The starting design is a 118-residue nanobody modelled against the Rho-binding antiterminator from Paraglaciecola. All structures and binding effects described here come from computation rather than experiment, and residues are numbered sequentially along each chain, not by an antibody scheme.

Target sequence: MEVNKGIACDLYDYLEIACMYRYQIRLILKSGEVLLGVPKTTVIEDKKELLLLECGSNQRQKIATLNLKTMEVLTANAKFTRIEF

Starting nanobody: QVQLQESGGGLVQAGGSLRLSCAASGTTFSIDWGGWYRQAPGKERELVAGIFQGGSTNYADSVKSRFTISRDNAKNTVYLQMNSLKPEDTAVYYCAAYLDDTSTIKYWGQGTQVTVSS

Co-folded model of the target and the binder:
Amino acid sequence: MEVNKGIACDLYDYLEIACMYRYQIRLILKSGEVLLGVPKTTVIEDKKELLLLECGSNQRQKIATLNLKTMEVLTANAKFTRIEF
Amino acid sequence: QVQLQESGGGLVQAGGSLRLSCAASGTTFSIDWGGWYRQAPGKERELVAGIFQGGSTNYADSVKSRFTISRDNAKNTVYLQMNSLKPEDTAVYYCAAYLDDTSTIKYWGQGTQVTVSS
């Protein structure tokens, strides 16, 4: 595990790819909340790994990566389409 | 019951144009994301264009600059304008959508055939 207080390494790599290519994604959180947007980067704050998601007009949300359940990629020609965390 | 109703497919000569429509009915919720997929015989279904509720779009490289996805929020409808059609565009085109409801269901239309003859 290379990430502190985060998800498994191979799953983290998918998040990095989505950020790098600025995929349009749909996230389902373990709470059941659904978010659509473009992932920007991951950061560590207060010992937690967070995904920064841009949800339209420069609005950003910080989502703990441990709360992720499903990521679906909604960008054509993406390297992957669906990740279960 | 939520239904996605596709229309606008058919037979067209290469270089021609078609406009596909996908209307969501049976719901009061808006389309949160709408997309068009296509599947040619023996091929995997592929996303060709998608649009977020806010209007942000993306396109497959094979259709970029020739296809335009758009939406009419008042009609809860997503469109695919297909210009400069090529025989390689021949496929069944499927509309898909997520609604801004509480469900996690991805809804699919029945498919509409597009055939481009040379």

The nanobody lies across several target strands and the neighbouring loops. In CDR1, Asp32 rests on target Leu36 and Trp33 on target Leu74. In CDR2, Phe52 covers target Gln24, Leu36 and Gly37, while Ser56 and Asn58 hydrogen-bond to that glutamine. The target loop from Leu74 to Asn77 meets Asn58 and the framework residues Leu47 and Asp61. In CDR3, Tyr98 lies against target Arg26 and hydrogen-bonds to target Glu72, Lys106 forms a salt bridge with the same glutamate, and Thr104 touches target Ile28. Each variant is built on and compared with the best design so far, called the template.

Changing tyrosine 98 to aspartate and threonine 104 to glycine gives a variant that scores far below the template. No reliable pose emerges. Aspartate would replace the ring that lies on target Arg26 with a negative charge near target Glu72, and glycine has no side chain to reach target Ile28. Either could contribute.

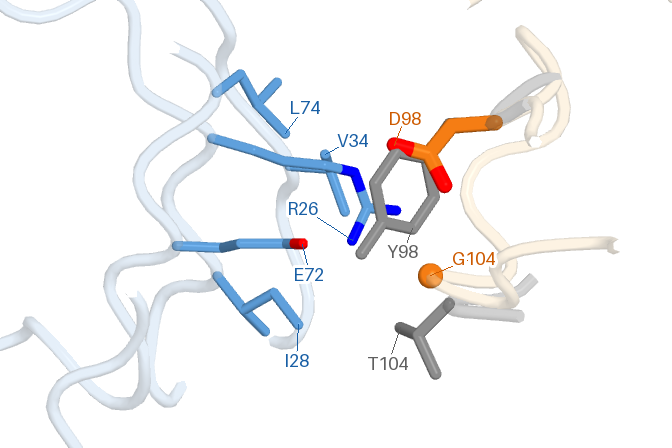
Tyrosine 98 to aspartate and threonine 104 to glycine, overlaid on the template pose near target Arg26, Ile28 and Glu72, with old side chains gray, new ones orange and target residues blue. Dashes in these pictures mark polar contacts in a single prediction; the text follows the consensus of the predictions, so the two can differ.

With asparagine 58 changed to leucine and tyrosine 98 to arginine, predicted affinity falls sharply. The model cannot place this variant with confidence. Leucine cannot make the hydrogen bonds from Asn58 to target Gln24 and the backbone of target Leu74 and Ala76. Arginine might pair with target Glu72, but would also bring a positive charge close to target Arg26.

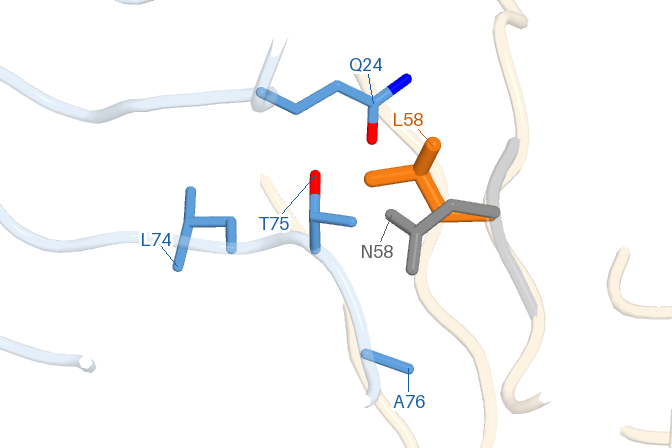
Asparagine 58 to leucine, overlaid on the template pose beside target Gln24, Leu74, Thr75 and Ala76.

A variant changing both phenylalanine 52 and asparagine 58 to aspartate is predicted to bind much more weakly. Its position on the target is uncertain. The pair puts two carboxylates where an aromatic ring and a neutral amide meet an uncharged surface, and shedding water from those charges is probably costly.

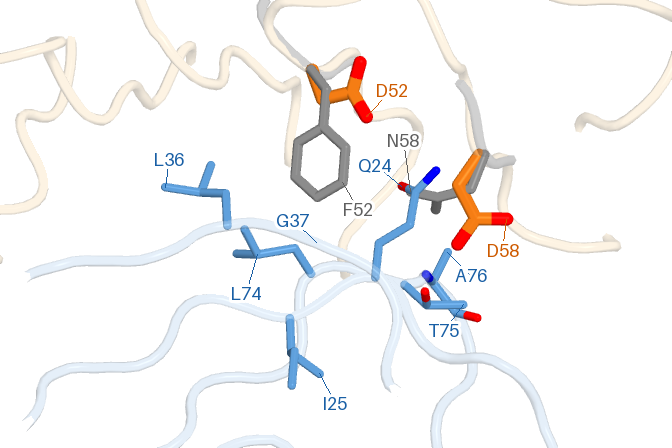
Phenylalanine 52 and asparagine 58 to aspartate, overlaid on the template pose near target Gln24, Leu36 and Leu74.

Serine 56 to threonine, combined with tyrosine 98 to phenylalanine, comes out far behind in the prediction. Although both changes are conservative, no dependable pose is found. Phenylalanine lacks the hydroxyl that bonds to target Glu72, and threonine adds a methyl group beside target Gln24. The pairing leaves open which matters more.

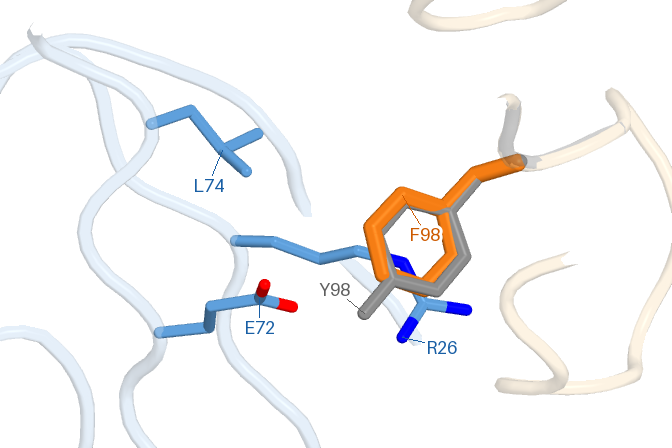
Tyrosine 98 to phenylalanine, overlaid on the template pose with target Arg26, Glu72 and Leu74.

When aspartate 32 is changed to isoleucine and threonine 102 to glycine, the modelled interface improves. Ile32 rests on target Leu36 as the aspartate did, and position 102 makes no consistent contact before or after. The gain appears nearby, where the backbone of binder Thr104 now hydrogen-bonds to target Arg26. A more flexible CDR3 may allow this, though the two changes cannot be separated. Both enter the template.

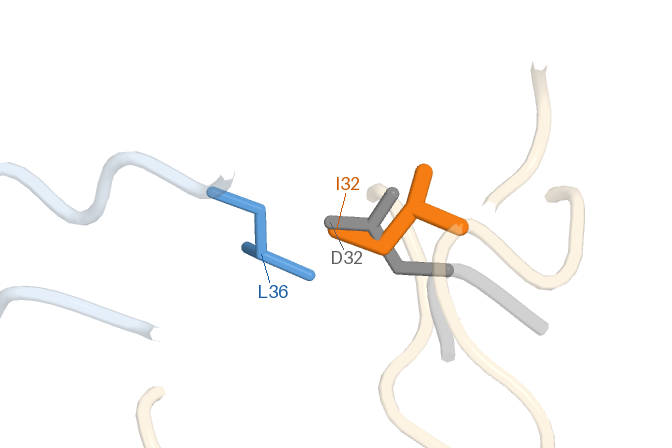
Aspartate 32 to isoleucine, next to target Leu36.

The single change of serine 103 to glycine scores above the template. The serine only grazes target Arg26, whereas Gly103 forms a backbone hydrogen bond to it. Binder Tyr98 also gains a bond to Arg26, and Trp33 and the Ser56 backbone gain bonds to target Gln24. Asn58 stops packing against that glutamine, and Thr104 leaves target Ile28. Glycine can adopt backbone angles that other residues find difficult, which plausibly lets the loop settle more favorably. Gly103 is carried forward.

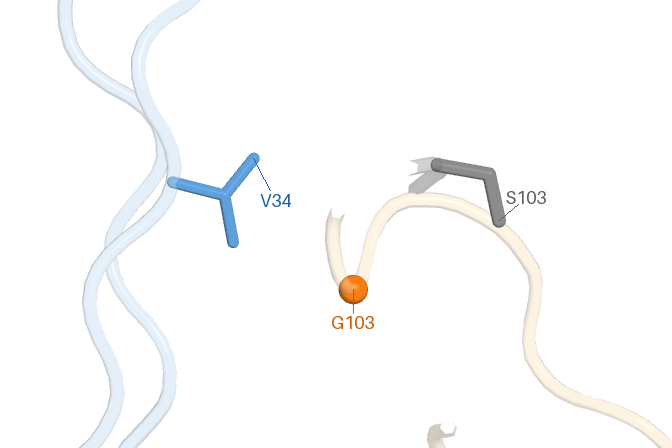
Serine 103 to glycine near target Val34, with the earlier binder overlaid on the new pose.

Changing tryptophan 33 to methionine makes predicted affinity fall steeply. In the template, the indole rests on target Leu74 and hydrogen-bonds to target Gln24, but the variant has no trustworthy pose. Methionine remains hydrophobic yet offers neither a rigid flat face nor a ring NH, suggesting that hydrophobicity alone is insufficient here.

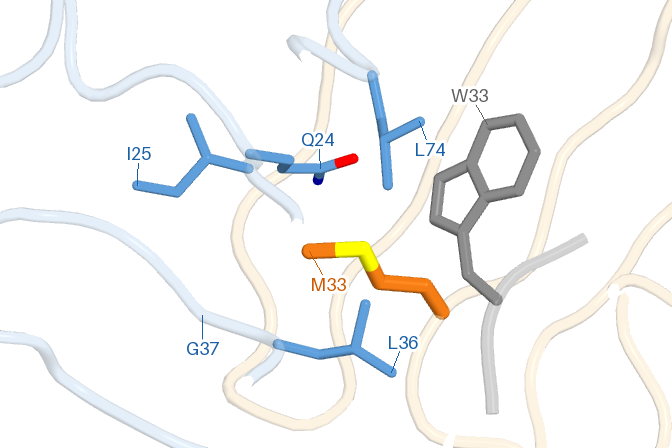
Tryptophan 33 to methionine, among target Gln24, Leu36, Gly37 and Leu74.

The variant with isoleucine 32 changed to glutamate and threonine 104 to arginine is predicted to bind more tightly. Glu32 keeps the contact with target Leu36, presumably through its methylene groups. Where Thr104 only brushes target Arg26 and Val34, Arg104 makes a backbone hydrogen bond to Arg26 and also bonds to the backbone of target Gly32. Binder Asn58 regains its packing against target Gln24. Arginine's reach is an attractive explanation, but it is not tested apart from the glutamate. This variant becomes the template.

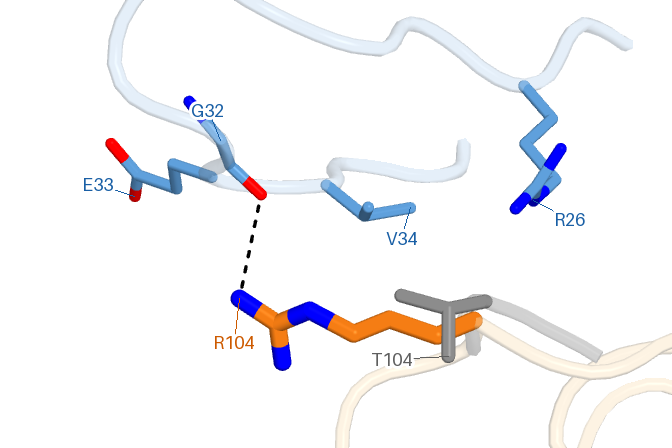
Threonine 104 to arginine, with target Arg26, Gly32, Glu33 and Val34.

With tryptophan 33 changed to serine, the design scores far below the template. The nanobody adopts a different pose, in which Ser33 hydrogen-bonds to target Asp13 and no longer meets target Gln24 or Leu74. Together with the methionine result, this suggests that the indole helps hold the binder at its original site.

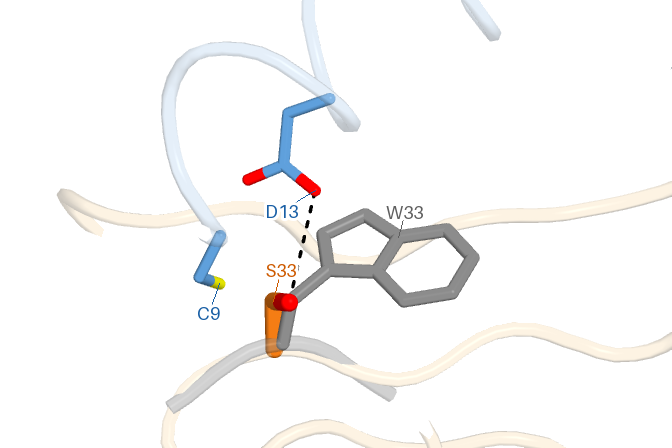
Tryptophan 33 to serine near target Cys9 and Asp13, with the earlier binder overlaid on the new pose.

The modelled interface deteriorates severely on changing tyrosine 98 to asparagine. In this template the tyrosine packs against target Arg26, Leu36, Glu72 and Leu74 and hydrogen-bonds to the glutamate, whereas the variant cannot be positioned reliably. Asparagine can form hydrogen bonds but is probably too short to span this patch. Because the change is made alone, it points directly to the tyrosine's importance.

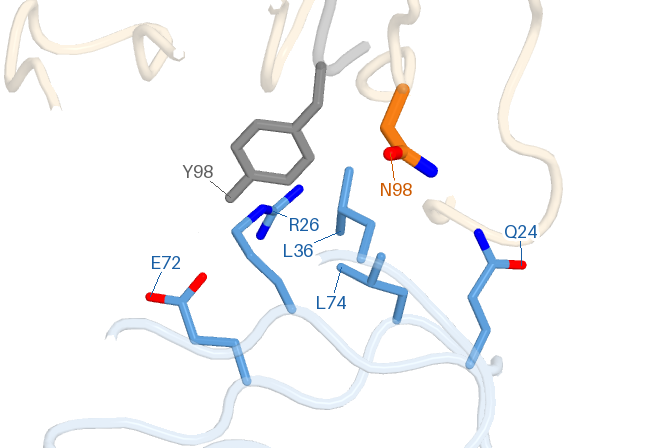
Tyrosine 98 to asparagine, surrounded by target Gln24, Arg26, Leu36, Glu72 and Leu74.

Glycine 103 to tryptophan comes out behind in the prediction. Trp103 keeps the backbone bond to target Arg26 and adds packing along target Val34, Leu35 and Leu36, while binder Arg104 also reaches Val34. However, Tyr98 loses target Leu36, and Asn58 no longer packs against target Gln24. New contact at the edge seems to come at the expense of fit in the centre.

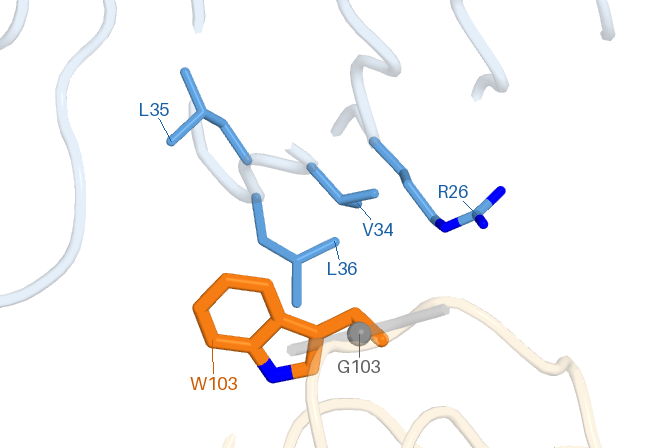
Glycine 103 to tryptophan, beside target Arg26, Val34, Leu35 and Leu36.

Changing asparagine 58 to aspartate along with glycine 102 to arginine lowers predicted affinity greatly. Asp58 retains contact with target Thr75 and the backbone bond to target Ala76, but loses target Gln24 and the Leu74 backbone. This fits the loss of the amide's hydrogen-bond donor. Arg102, like the glycine, scarcely meets target Val34. Binder Arg104 gains packing on that valine, but Ser56 loses a bond to target Gln24, and Leu47 and Tyr98 stop packing on target Leu74 and Glu72, respectively.

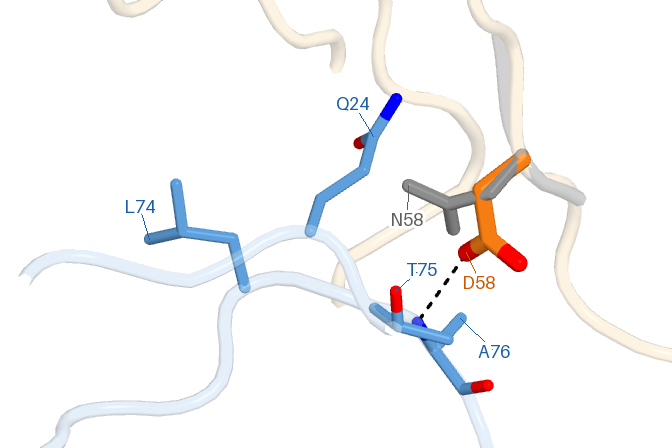
Asparagine 58 to aspartate, with target Gln24, Leu74, Thr75 and Ala76.

A variant changing glycine 103 to tyrosine and arginine 104 to glycine is predicted to bind far more weakly. Tyr103 loses the backbone bond to target Arg26 and finds no lasting contact in return. Gly104 keeps its own backbone bond to Arg26 but not the bond to target Gly32. Each change thus removes one of the loop's attachments.

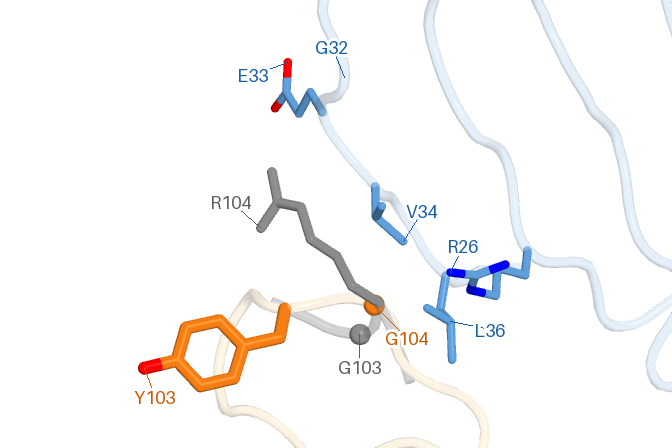
Glycine 103 to tyrosine and arginine 104 to glycine, near target Arg26, Gly32 and Val34.

Phenylalanine 52 to tryptophan, together with arginine 104 to phenylalanine, scores far below the template. The prediction settles on no convincing pose. The larger indole may fit poorly where Phe52 covers target Gln24 and Leu36 through Val38, and a phenyl ring cannot replace the arginine's hydrogen bond to target Gly32.

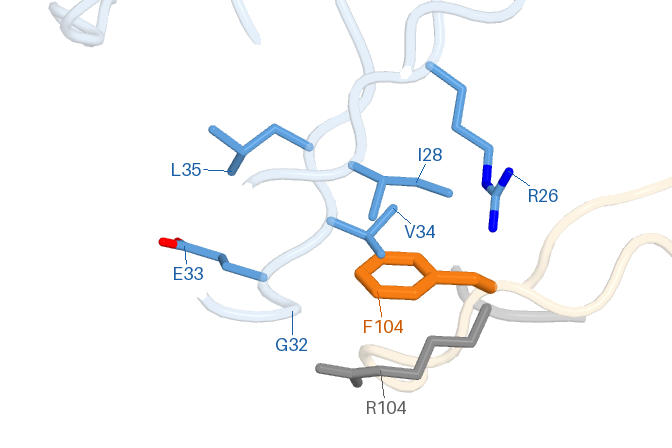
Arginine 104 to phenylalanine, overlaid on the template pose near target Arg26, Gly32 and Val34.

When threonine 57 is changed to histidine and asparagine 58 to leucine, the modelled interface deteriorates markedly. Either residue at position 57 makes only glancing contact with target Gln24. Leu58 still packs against the glutamine but loses all of the asparagine's hydrogen bonds and its contact with target Thr75. As in the variant pairing Asp58 with Arg102, binder Leu47, Ser56 and Tyr98 also lose contacts. The shared pattern suggests that Asn58 helps align the wider interface.

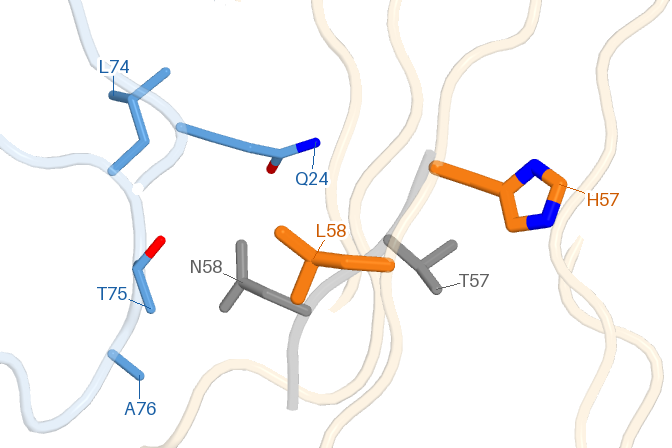
Threonine 57 to histidine and asparagine 58 to leucine, beside target Gln24 and Leu74 to Ala76.

Predicted affinity falls a long way with serine 56 changed to lysine and tyrosine 98 to glycine. No credible pose remains. Glycine removes the entire ring that spans target Arg26 to Leu74, while lysine replaces the short hydroxyl bonded to target Gln24. Given the Asn98 result, losing the tyrosine could be enough, so little can be inferred about the lysine.

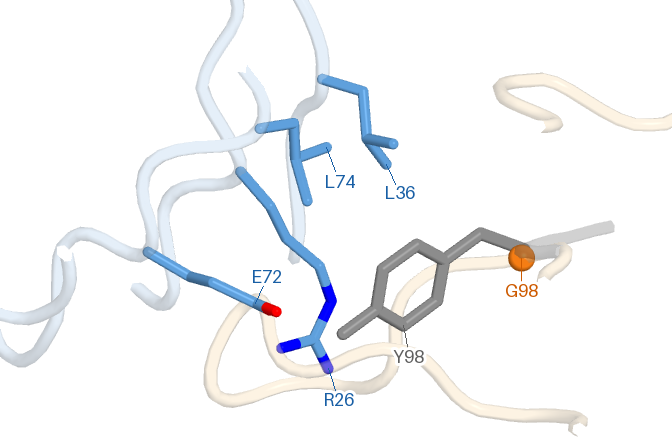
Tyrosine 98 to glycine, overlaid on the template pose with target Arg26, Leu36, Glu72 and Leu74.

Changing phenylalanine 52 to asparagine leaves the design far behind in the prediction. Asn52 touches only target Gln24, giving up target Leu36, Gly37 and Val38. Binder Ser56 and Asn58 each lose an interaction with the glutamine as well. The ring apparently both covers a nonpolar patch and supports the polar contacts beside it.

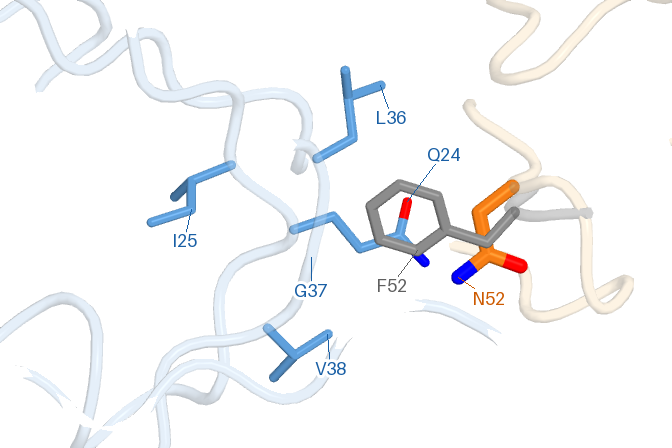
Phenylalanine 52 to asparagine, facing target Gln24, Leu36, Gly37 and Val38.

With phenylalanine 52 changed to tyrosine, the nanobody is predicted to bind more weakly. Tyr52 stays on target Leu36 and Gly37 and adds hydrogen bonds to the backbone of target Leu36 and Gly56, and binder Arg104 gains contact with target Val34. Yet the ring leaves target Gln24 and Val38, and Asn58 stops packing against the glutamine. Accommodating the hydroxyl probably shifts the ring, at a cost the new bonds do not repay.

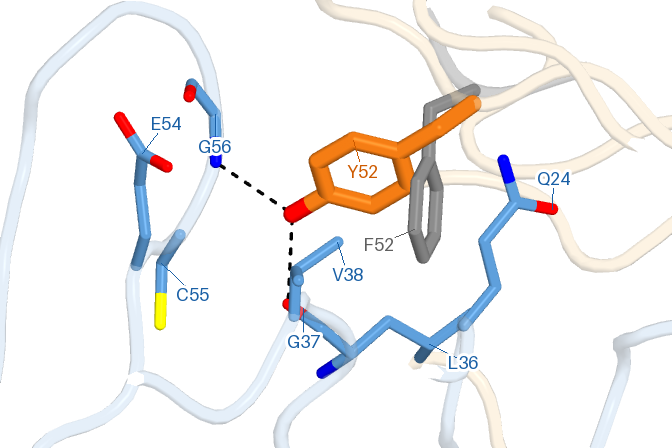
Phenylalanine 52 to tyrosine, with target Gln24, Leu36, Gly37, Val38 and Gly56.

The combination of phenylalanine 52 to tryptophan and glycine 102 to asparagine scores far below the template. Trp52 lies on target Gln24, Leu36 and Gly37 but misses Val38, while Asn102 has as little contact with target Val34 as the glycine did. Binder Ser56 loses its backbone bond to the glutamine, and Asn58 its packing there. Crowding by the indole is plausible, although a stiffer CDR3 may contribute.

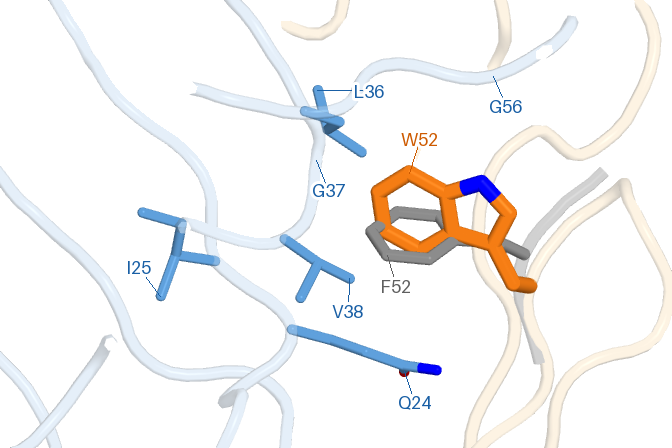
Phenylalanine 52 to tryptophan, against target Gln24, Leu36, Gly37 and Val38.

The best design overall carries Glu32, Gly102, Gly103 and Arg104 in place of the original aspartate, threonine, serine and threonine. It scores far above the starting nanobody, and its interface is predicted with confidence.

Final nanobody: QVQLQESGGGLVQAGGSLRLSCAASGTTFSIEWGGWYRQAPGKERELVAGIFQGGSTNYADSVKSRFTISRDNAKNTVYLQMNSLKPEDTAVYYCAAYLDDGGRIKYWGQGTQVTVSS

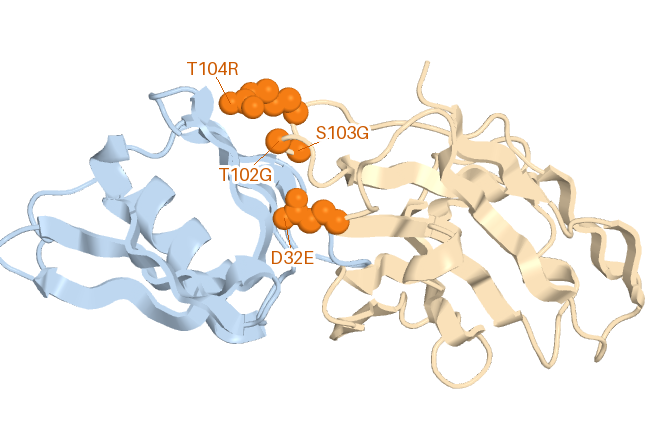
The final complex, with the target pale blue, the binder pale orange and side chains that differ from the start as orange spheres.

On this target, the predictions favor an aromatic core at three binder positions. Tryptophan at 33 rests on target Leu74 while bonding to Gln24, phenylalanine at 52 covers target Gln24 and Leu36 through Val38, and tyrosine at 98 spans target Arg26, Leu36 and Leu74 while bonding to Glu72. Around this core they favor neutral polar side chains, Ser56 and Asn58, to engage target Gln24 and, in the asparagine's case, the loop backbone, although neither position is changed alone. Binder Leu47, Asp61 and Lys106 keep their contacts in the final design but are never varied.

The predicted gains come with changes in CDR3, where glycine at 103 lets the backbone meet target Arg26. The support for Gly102 and for Arg104, which reaches target Gly32, comes from paired changes. Position 32 appears tolerant, since aspartate, isoleucine and glutamate all rest on target Leu36. The predictions argue against shrinking the core aromatics, enlarging the ring at 52, placing aspartate or leucine at 58, and adding bulk at 103. Extra contacts do not raise predicted affinity in these variants when they disturb the fit around target Gln24.